# Changing a minibinder against bacterial uridine kinase

The surface this binder covered on bacterial uridine kinase combined a hydrophobic patch, formed by a helix and neighbouring strands, with aromatic loops and an arginine-rich stretch. The binder was a 74-residue miniprotein that lay across it mainly through its first helix.

Target sequence: MDKPFMIGIAGGSGSGKTTVVREIIRAIGDQDVLVLMHDSYYRDRSDIPLEERRRANYDHPEALETSLMVEHLARLQQWQAVDLPLYDFATYTRRPESLHVQPRQVIIIEGILVLADERLRSFMDIKVFVEADPDVRLIRRLQRDVRERGRSVDSVVDQYLRTVRPMHLEFVEPSKRYADIIIPVGGYNTVGVDMLVTKIKASLEAREQQR

Starting binder: SSHYVDLDLDMLLREIENNIFRVFQLLQNTGDNKELKEVFKELEKELDEAKKLGYYDKDAQDRINDLAEKIDKQ

Co-folded model of the target and the binder:
């Protein structure tokens, strides 16, 4: 039996990468696709107070237990089930329960930083980067943080320039060079998504013919 | 208490995305769907909270509507 076909899908927050994931699922079939969310692998920080957890740098690769995702992908590659971690974004802690999942013919490895890690890339048959509009992301952050948290505009801009943008420029944007396909304007690029889906189906058919 | 009221919108949106895929993967497991329905109710609440914060995401709403239809067909 051939290994599961593995697709890496990266892109900045708000890029529409989850829409691309949805279109792949629609084309391949719900029962044939497993999705791994890199954001579910955030390290548990229950050893520090909530306010400190809220201020942590979740845009740095070290915030994620990527080694666990690598371990899970190795098991899934051997058609073995895994227990996926679940993360509570309200408390910024890993949940005590997990989600038991079976391997499927197609495995999607989704996350902002999944193409930045060579170990994760080594599993991927296709590497996709979905582009986001950085000005829209900054505007949404300003609206959210000023309204919700009572922060000054200067404070939000300072945080963005200090952590969010540097981490994106250092880790996310350079990872685009590893992509086999770059889909601009997120999931609204129906032609680009259709081309991706066609390539996935052709690759699956080619594997069946070589058996 | 409702933890969603105090959430950063970015973290609320991450929670929503994770719960969408959690429901999707629970749908792959037939049989007892109590957890599925509980997680989906939580997902609906989270989307409502995001709307109260001025956020509307047509793609997220369409995905949640697709999941609701699949749950009804189970």
């Amino acid at each position: 039996m051939d290994k599961p076909f593995m697709i890496g899908i990266a892109g900045g927050s708000g890029s529409g990468k989850t829409t691309v994931v949805r279109e792949i699922i629609r084309a391949i079939g719900d029962q044939d696709v497993l999705v791994l969310m890199h954001d579910s692998y955030y390290r548990d920080r229950s050893d520090i107070p909530l306010e400190e957890r809220r201020r942590a740098n979740y845009d740095h690769p070290e915030a994620l237990e990527t080694s666990l995702m690598v371990e899970h992908l190795a098991r899934l590659q051997q058609w073995q089930a895994v227990d996926l971690p679940l993360y509570d974004f309200a408390t910024y802690t890993r949940r005590p329960e997990s989600l038991h999942v079976q391997p499927r013919q197609v495995i999607i490895i989704e996350g902002i930083l999944v193409l930045a890690d060579e170990r994760l890339r080594s599993f991927m048959d296709i590497k996709v980067f979905v582009e986001a509009d950085p000005d829209v992301r900054l505007i949404r952050r300003l609206q959210r943080d000023v309204r919700e948290r009572g922060r000054s505009v200067d404070s939000v801009v300072d945080q963005y320039l200090r952590t969010v943008r540097p981490m994106h420029l250092e880790f996310v944007e350079p990872s685009k060079r590893y992509a086999d396909i770059i889909i601009p304007v997120g999931g609204y690029n129906t032609v680009g998504v259709d081309m991706l889906v066609t390539k996935i189906k052709a690759s699956l058919e080619a594997r069946e013919q070589q058996r | 208490s409702s933890h969603y009221v105090d959430l950063d919108l970015d973290m609320l949106l991450r929670e929503i995305e994770n719960n969408i895929f959690r429901v999707f993967q629970l749908l792959q497991n037939t049989g007892d769907n109590k957890e599925l329905k509980e997680v989906f109710k939580e997902l609906e609440k989270e989307l409502d909270e995001a709307k109260k914060l001025g956020y509307y995401d047509k793609d997220a709403q369409d995905r949640i509507n697709d999941l609701a239809e699949k749950i009804d067909k189970q």

All structures and outcomes here came from computer prediction, with nothing measured in a lab. Each design was built on and compared with the best one so far, called the template. Changed residues always belong to the binder, and their contact partners to the target.

## Design 1: F24E/Y55I

Phe24, in the first helix, rested against target Ile25 and Asp30, while loop residue Tyr55 grazed Arg140. With both changed, the design underperformed the starting binder in silico by a wide margin and was dropped.

The binder could not be placed reliably, so there were no new contacts to read. A carboxylate beside target Ile25 and Asp30 would plausibly replace hydrophobic packing with repulsion, but Y55I may also have contributed.

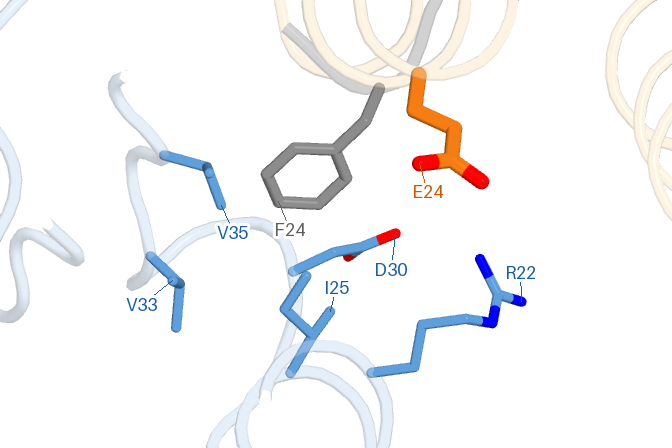
F24E, with the old side chain in gray, the new one in orange, and target Arg22, Ile25, Asp30, Val33 and Val35 in blue. Dashes in these pictures mark polar contacts in a single prediction; the text goes by what most predictions agree on, which may be fewer bonds.

## Design 2: N18Q

Asn18, midway along the first helix, hydrogen-bonded to target Ser40 and touched Phe89. Glutamine outperformed it in silico, and this design became the template.

Gln18 kept both contacts, added packing against Met37 and Leu86, and hydrogen-bonded to the backbone of Tyr87. The extra methylene probably let the same amide group reach further into a partly hydrophobic site, outweighing a lost hydrogen bond between binder Asp10 and target Ser13.

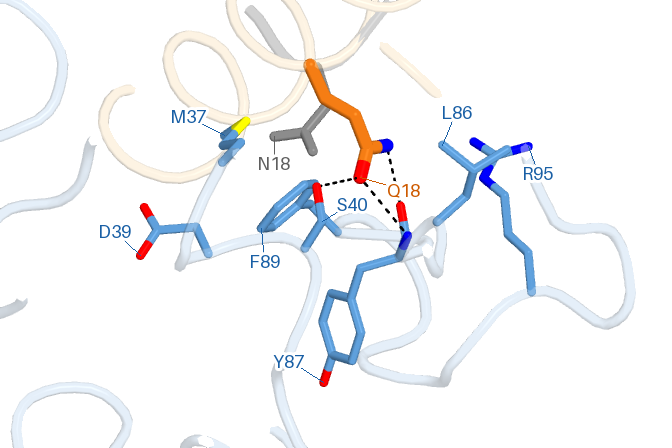
N18Q among target Met37, Ser40, Leu86, Tyr87 and Phe89.

## Design 3: L7Y

Leu7, in the N-terminal loop, lay against target Phe89 and Ala90, with its backbone hydrogen-bonded to Arg149. The tyrosine version came out level with the template and was not kept.

Tyr7 retained the Ala90 contact and the backbone bond but lost Phe89. The larger ring apparently offered no net advantage.

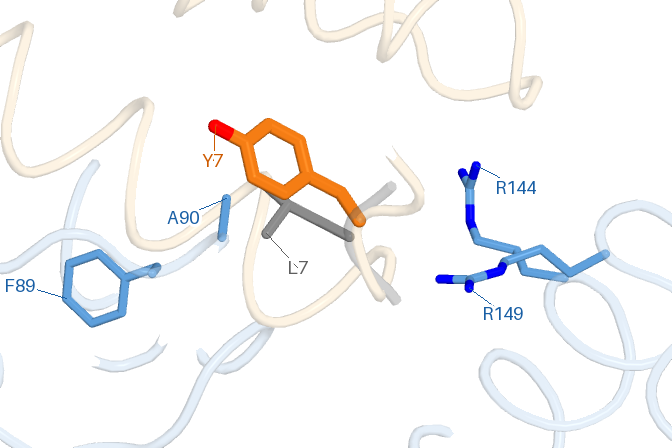
L7Y near target Phe89, Ala90, Arg144 and Arg149.

## Design 4: L12I/F24V

In the first helix, Leu12 had no consistent partner, whereas Phe24 covered target Ile25, Asp30 and Val33. This pair underperformed in silico, so the template stayed.

Ile12 found no partner either, and Val24 reached only Asp30. The binder shifted, losing hydrogen bonds to the backbones of target Val33 and Val35. Valine was probably too short for the patch, although both changes put β-branched residues into a helix and either could have hurt.

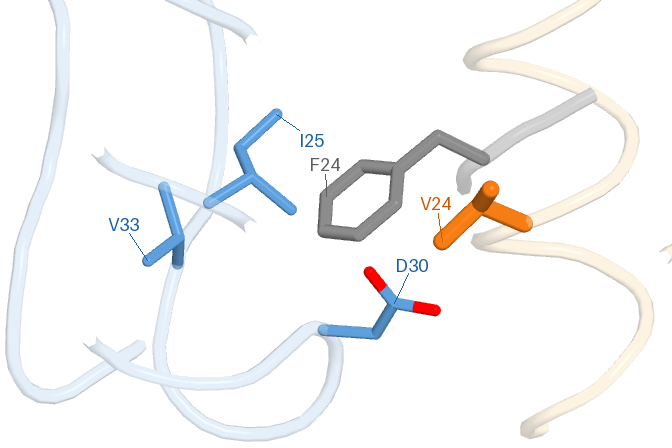
F24V beside target Ile25, Asp30 and Val33.

## Design 5: F24K

Here the Phe24 ring over target Ile25, Asp30 and Val33 was the only thing replaced. Lysine heavily underperformed it in silico and was discarded.

Lys24 formed a salt bridge with Asp30 but left Ile25 and Val33, and the binder moved. With the change isolated, the likely lesson was that a charge pair could not substitute for hydrophobic coverage here.

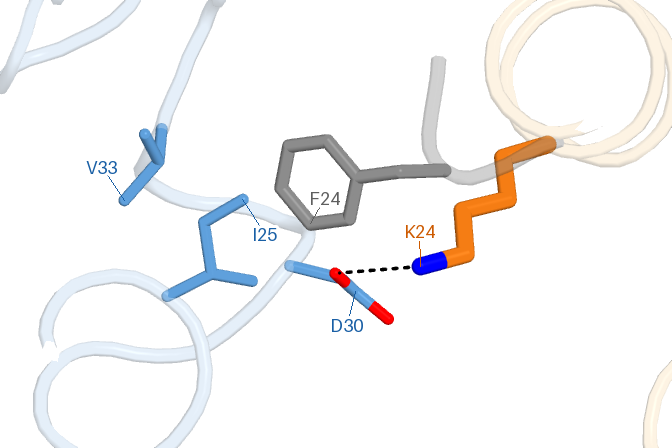
F24K beside target Ile25, Asp30 and Val33.

## Design 6: N29T

Asn29, in the loop after the first helix, only brushed target His100. Threonine made no appreciable difference, and the template was retained.

Thr29 had no lasting contact. A few contacts elsewhere disappeared without evident cost, and the position itself seemed peripheral.

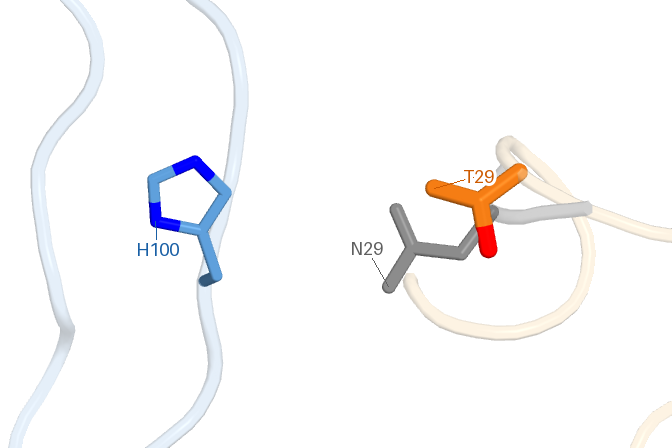
N29T near target His100.

## Design 7: Q25L/K51E

Gln25, in the first helix, touched target Leu34, Leu99 and Val101 and hydrogen-bonded to the Val35 backbone. Lys51, in the second helix, had no regular partner. Together the changes outperformed the template in silico, and both were carried forward.

Leu25 touched only Leu99, and Glu51 stayed off the target. Elsewhere, binder Asp8 gained salt bridges to target Arg149 and Arg151, and the backbone of binder Val5 bonded to Arg149. Leucine may have suited the hydrophobic strands, or added negative charge the arginine-rich stretch, but the two effects could not be separated.

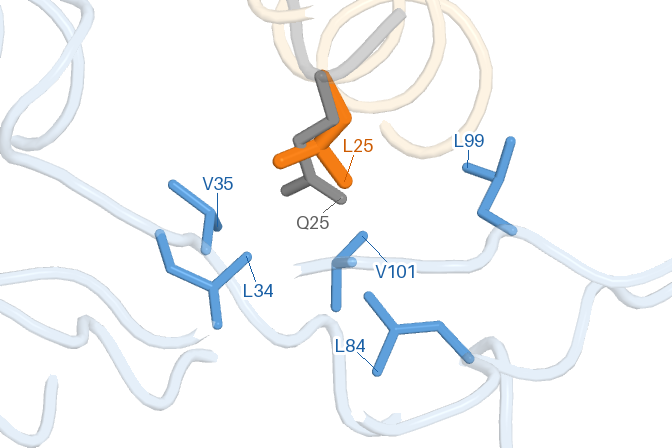
Q25L among target Leu34, Val35, Leu84, Leu99 and Val101.

## Design 8: V5G

Val5, in the N-terminal loop, used its backbone to hydrogen-bond to target Arg149. In silico, the glycine design underperformed and was set aside.

Gly5 made no stable contact, the binder shifted, and its neighbours lost backbone bonds to target Arg144 and Arg149. Glycine can form the same backbone bonds, so added loop flexibility was a plausible cause.

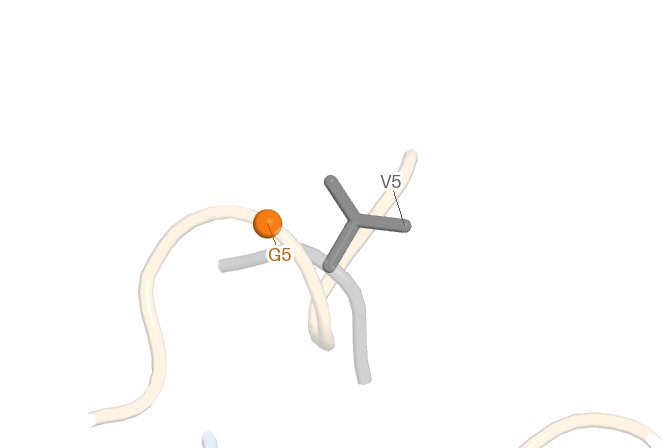
V5G, with the old binder laid onto the new pose and no target residue close enough to draw.

## Design 9: Q18Y/F24I

Gln18 hydrogen-bonded to target Ser40 and the Tyr87 backbone amid Met37, Leu86 and Phe89. Phe24 now spanned Ile25, Asp30, Val33 and Val35. The template outperformed this combination in silico and stayed in place.

Tyr18 packed broadly and kept the Tyr87 bond but lost the one to Ser40, while Ile24 touched only Ile25. Either the missing hydrogen bond or the reduced hydrophobic coverage could have been responsible.

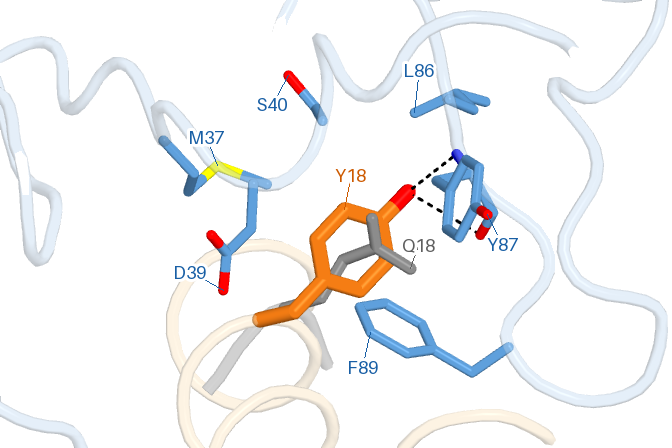
Q18Y among target Met37, Asp39, Ser40, Leu86, Tyr87 and Phe89.

## Design 10: E17K

Binder Glu17, in the first helix, formed a salt bridge with target Lys17, touched Met37 and sat near the like-charged Glu110. The charge reversal underperformed in silico and was not adopted.

The new lysine paired with Glu110 but now faced the target's Lys17, exchanging one repulsion for another. Some contacts of the binder's N-terminal loop also went. This mixed-charge site appeared to prefer the acid.

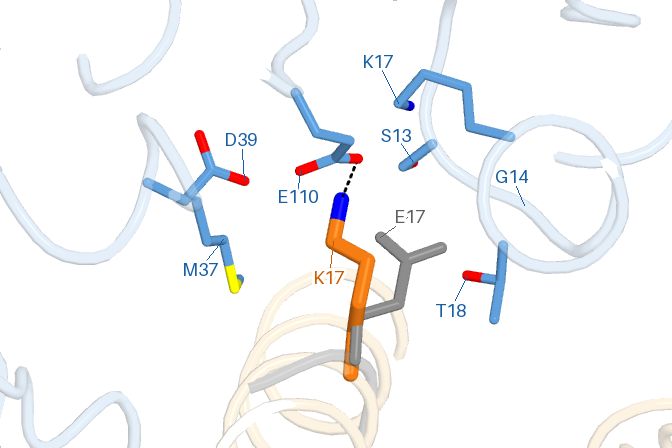
E17K near target Ser13, Lys17, Thr18, Met37 and Glu110.

## Design 11: Q28M

At the end of the first helix, Gln28 hydrogen-bonded to the backbones of target Asp30 and Val33 and leaned on Arg104. Methionine underperformed in silico, so glutamine stayed.

Met28 lay against Asp30, Gln31 and Arg104 without either hydrogen bond, and binder Asp8 lost its salt bridges. The target's exposed backbone probably needed a polar partner, which a thioether supplies poorly.

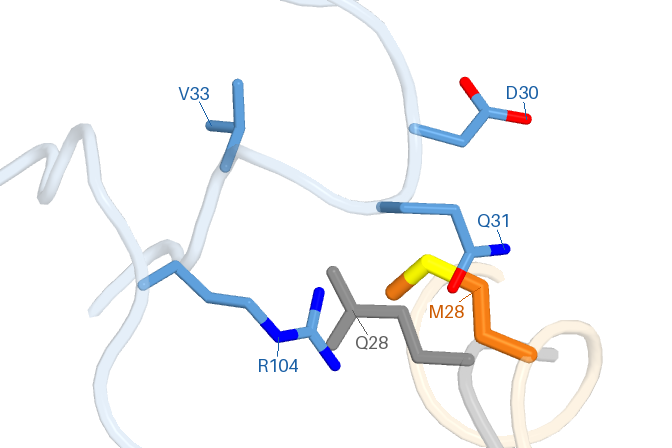
Q28M beside target Asp30, Gln31, Val33 and Arg104.

## Design 12: D8Y

Asp8, just before the first helix, paired with target Arg149 and Arg151 while lying against the like-charged Asp145. Placing tyrosine there gave a design that underperformed in silico and was dropped.

Tyr8 held no steady contact, and the binder moved, losing several N-terminal interactions. Any relief from repulsion by Asp145 seemingly failed to repay the lost salt bridges.

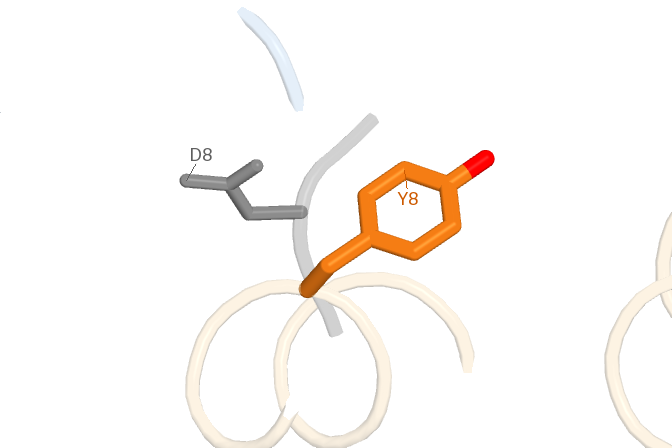
D8Y, with the old binder overlaid on the new pose and no target residue within drawing range.

## Design 13: L9F/Q18Y

Leu9, at the start of the first helix, nestled against target Arg140, Arg141 and Arg144, with its backbone bonded to Asp145. Gln18 bridged Ser40 and the Tyr87 backbone. The double change underperformed in silico, leaving the template as it was.

Phe9 reproduced leucine's contacts, while Tyr18 again lost the Ser40 bond and Leu86 packing. That cast suspicion on tyrosine, but Q18Y was never tested alone.

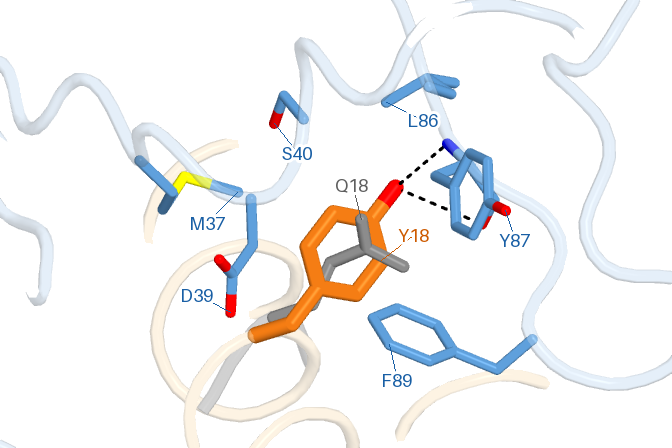
Q18Y with target Met37, Asp39, Ser40, Leu86, Tyr87 and Phe89 around it.

## Design 14: F21L/G54L

Phe21, in the first helix, sat on target Val21, Val35, Met37 and Glu110, and loop residue Gly54 skimmed Arg140. The result roughly matched the template, and neither change was kept.

Leu21 touched only Val35, Leu54 met Arg141, and the binder repositioned. Gains may have offset losses, but the contacts did not explain why giving up so much packing cost so little.

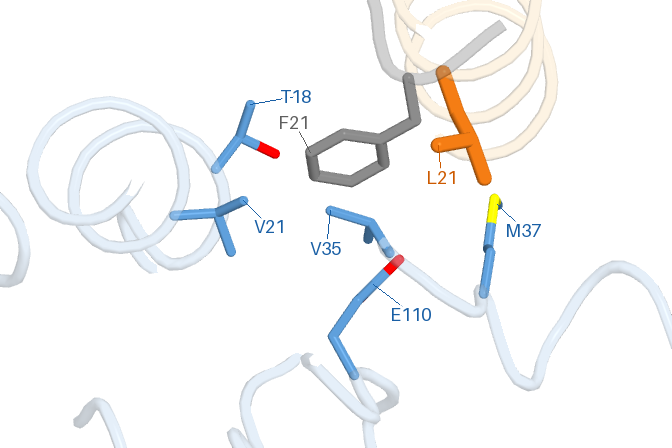
F21L among target Thr18, Val21, Val35, Met37 and Glu110.

## Design 15: A60G

Ala60, in the third helix, had no persistent contact with the target. The glycine design outperformed the template in silico and replaced it.

Gly60 had no partner either, so the contacts left the gain unexplained. Glycine usually destabilizes helices, although removing a methyl group might have let this one settle differently.

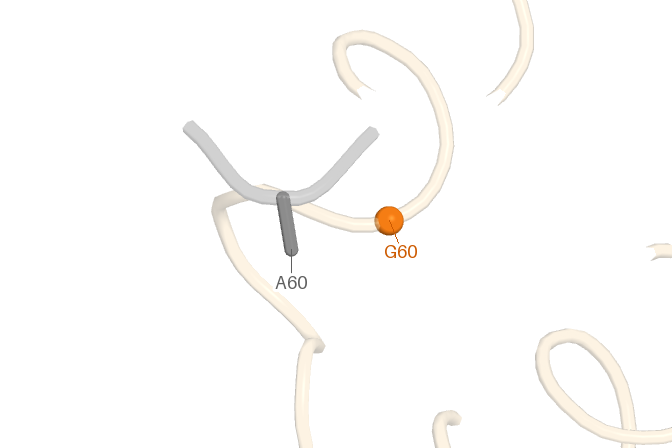
A60G, with no target residue near enough to be shown.

## Design 16: M11W/D66E

Met11, in the first helix, fitted among target Tyr58, Phe89 and Tyr92. Asp66, in the third, made glancing contact with Arg22. In silico this design underperformed by a large margin and was discarded.

Trp11 added Tyr42 and Tyr87 as partners, Glu66 had none, and the binder's N-terminal loop lost backbone bonds to target Arg144. The rigid indole may have displaced its surroundings where flexible methionine had fitted, though D66E could not be excluded.

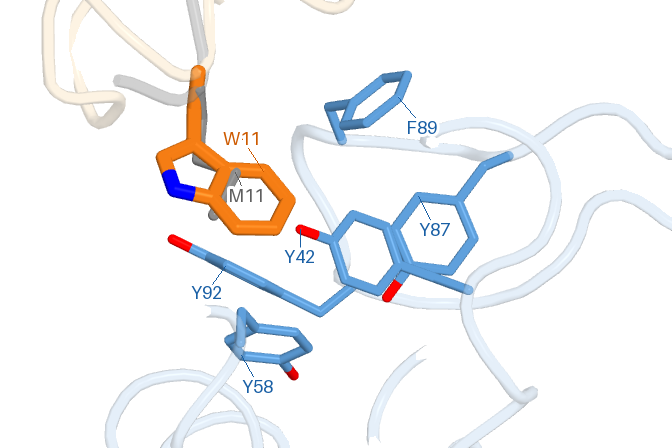
M11W among target Tyr42, Tyr58, Tyr87, Phe89 and Tyr92.

## Design 17: G54D

Gly54, in the loop after the second helix, lay just within reach of target Arg140. Aspartate underperformed glycine in silico and was not retained.

The Asp54 backbone bonded to Gln143, but its carboxylate found no salt bridge, and binder Leu9 lost contacts with target Arg141 and Asp145. Since leucine had been tolerated here alongside F21L, the trouble may have been aspartate's charge more than its size.

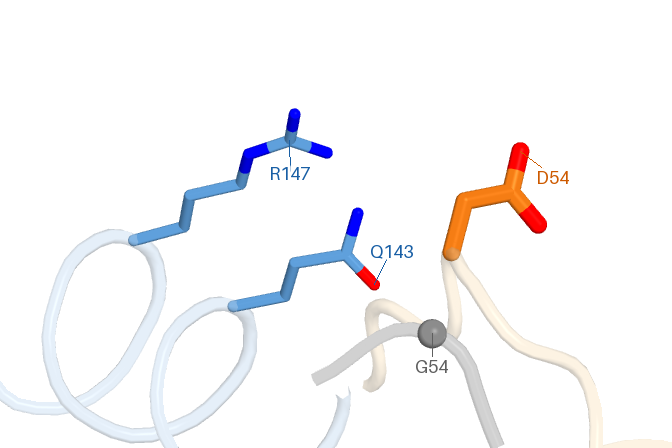
G54D near target Gln143 and Arg147, with the old binder laid onto the new pose.

## Design 18: F24V/Q28H

Phe24 covered target Ile25, Asp30, Val33 and Val35, and one helical turn later Gln28 bonded to the Asp30 and Val33 backbones. Changed together, they gave a design that greatly underperformed in silico and was dropped.

Val24 reached only Asp30, and His28 rested on Asp30 and Gln31 without the hydrogen bonds. Weakening two adjacent anchors probably compounded the loss, though their shares were unknown.

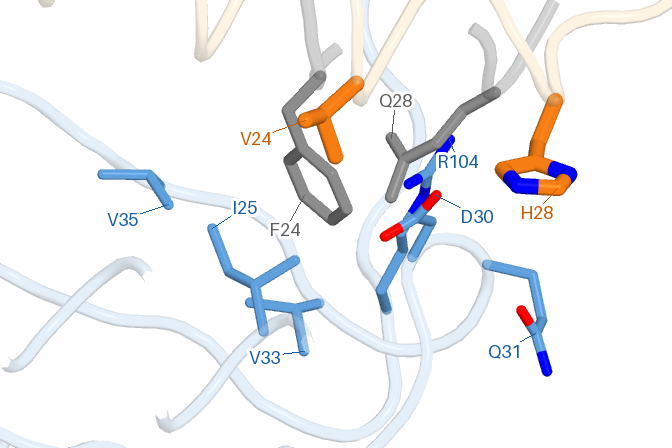
F24V/Q28H beside target Ile25, Asp30, Gln31, Val33, Val35 and Arg104.

## The final design: N18Q/Q25L/K51E/A60G

Design 15 was the best overall. It far outperformed the starting binder in silico, and its interface was predicted with confidence.

Final binder: SSHYVDLDLDMLLREIEQNIFRVFLLLQNTGDNKELKEVFKELEKELDEAEKLGYYDKDGQDRINDLAEKIDKQ

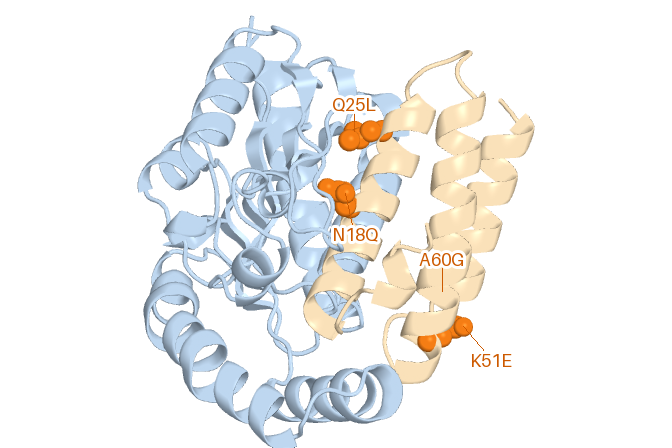
The whole final complex, with the target in pale blue, the binder in pale orange and the side chains that differ from the start as orange spheres.

## What this target wants from a binder

The predictions favored a first helix with a large hydrophobic side chain at position 24, where phenylalanine covered target Ile25, Val33 and Val35. They also favored glutamine at 18, reaching target Ser40 and the Tyr87 backbone, glutamine at 28 for the exposed backbone of target Asp30 and Val33, and glutamate at 17 opposite target Lys17. Binder Met11 and Phe21 supplied further packing, though neither was changed alone, and the untested Arg14 paired with target Asp39 and Asp59.

Along the arginine-rich stretch, predicted binding was better with aspartate than tyrosine at binder position 8, valine than glycine at 5, and glycine than aspartate at 54. Leu25 and Glu51 were supported only as a pair, and Gly60 helped for no visible reason.

The clearest changes to avoid in the first helix were lysine at 17 or 24 and methionine at 28. Glutamate, valine or isoleucine at 24, tyrosine at 18, histidine at 28 and tryptophan at 11 were disfavored too, but were seen only in combinations. In these models, a new salt bridge or a bigger ring generally did not make up for lost hydrophobic coverage or hydrogen bonds.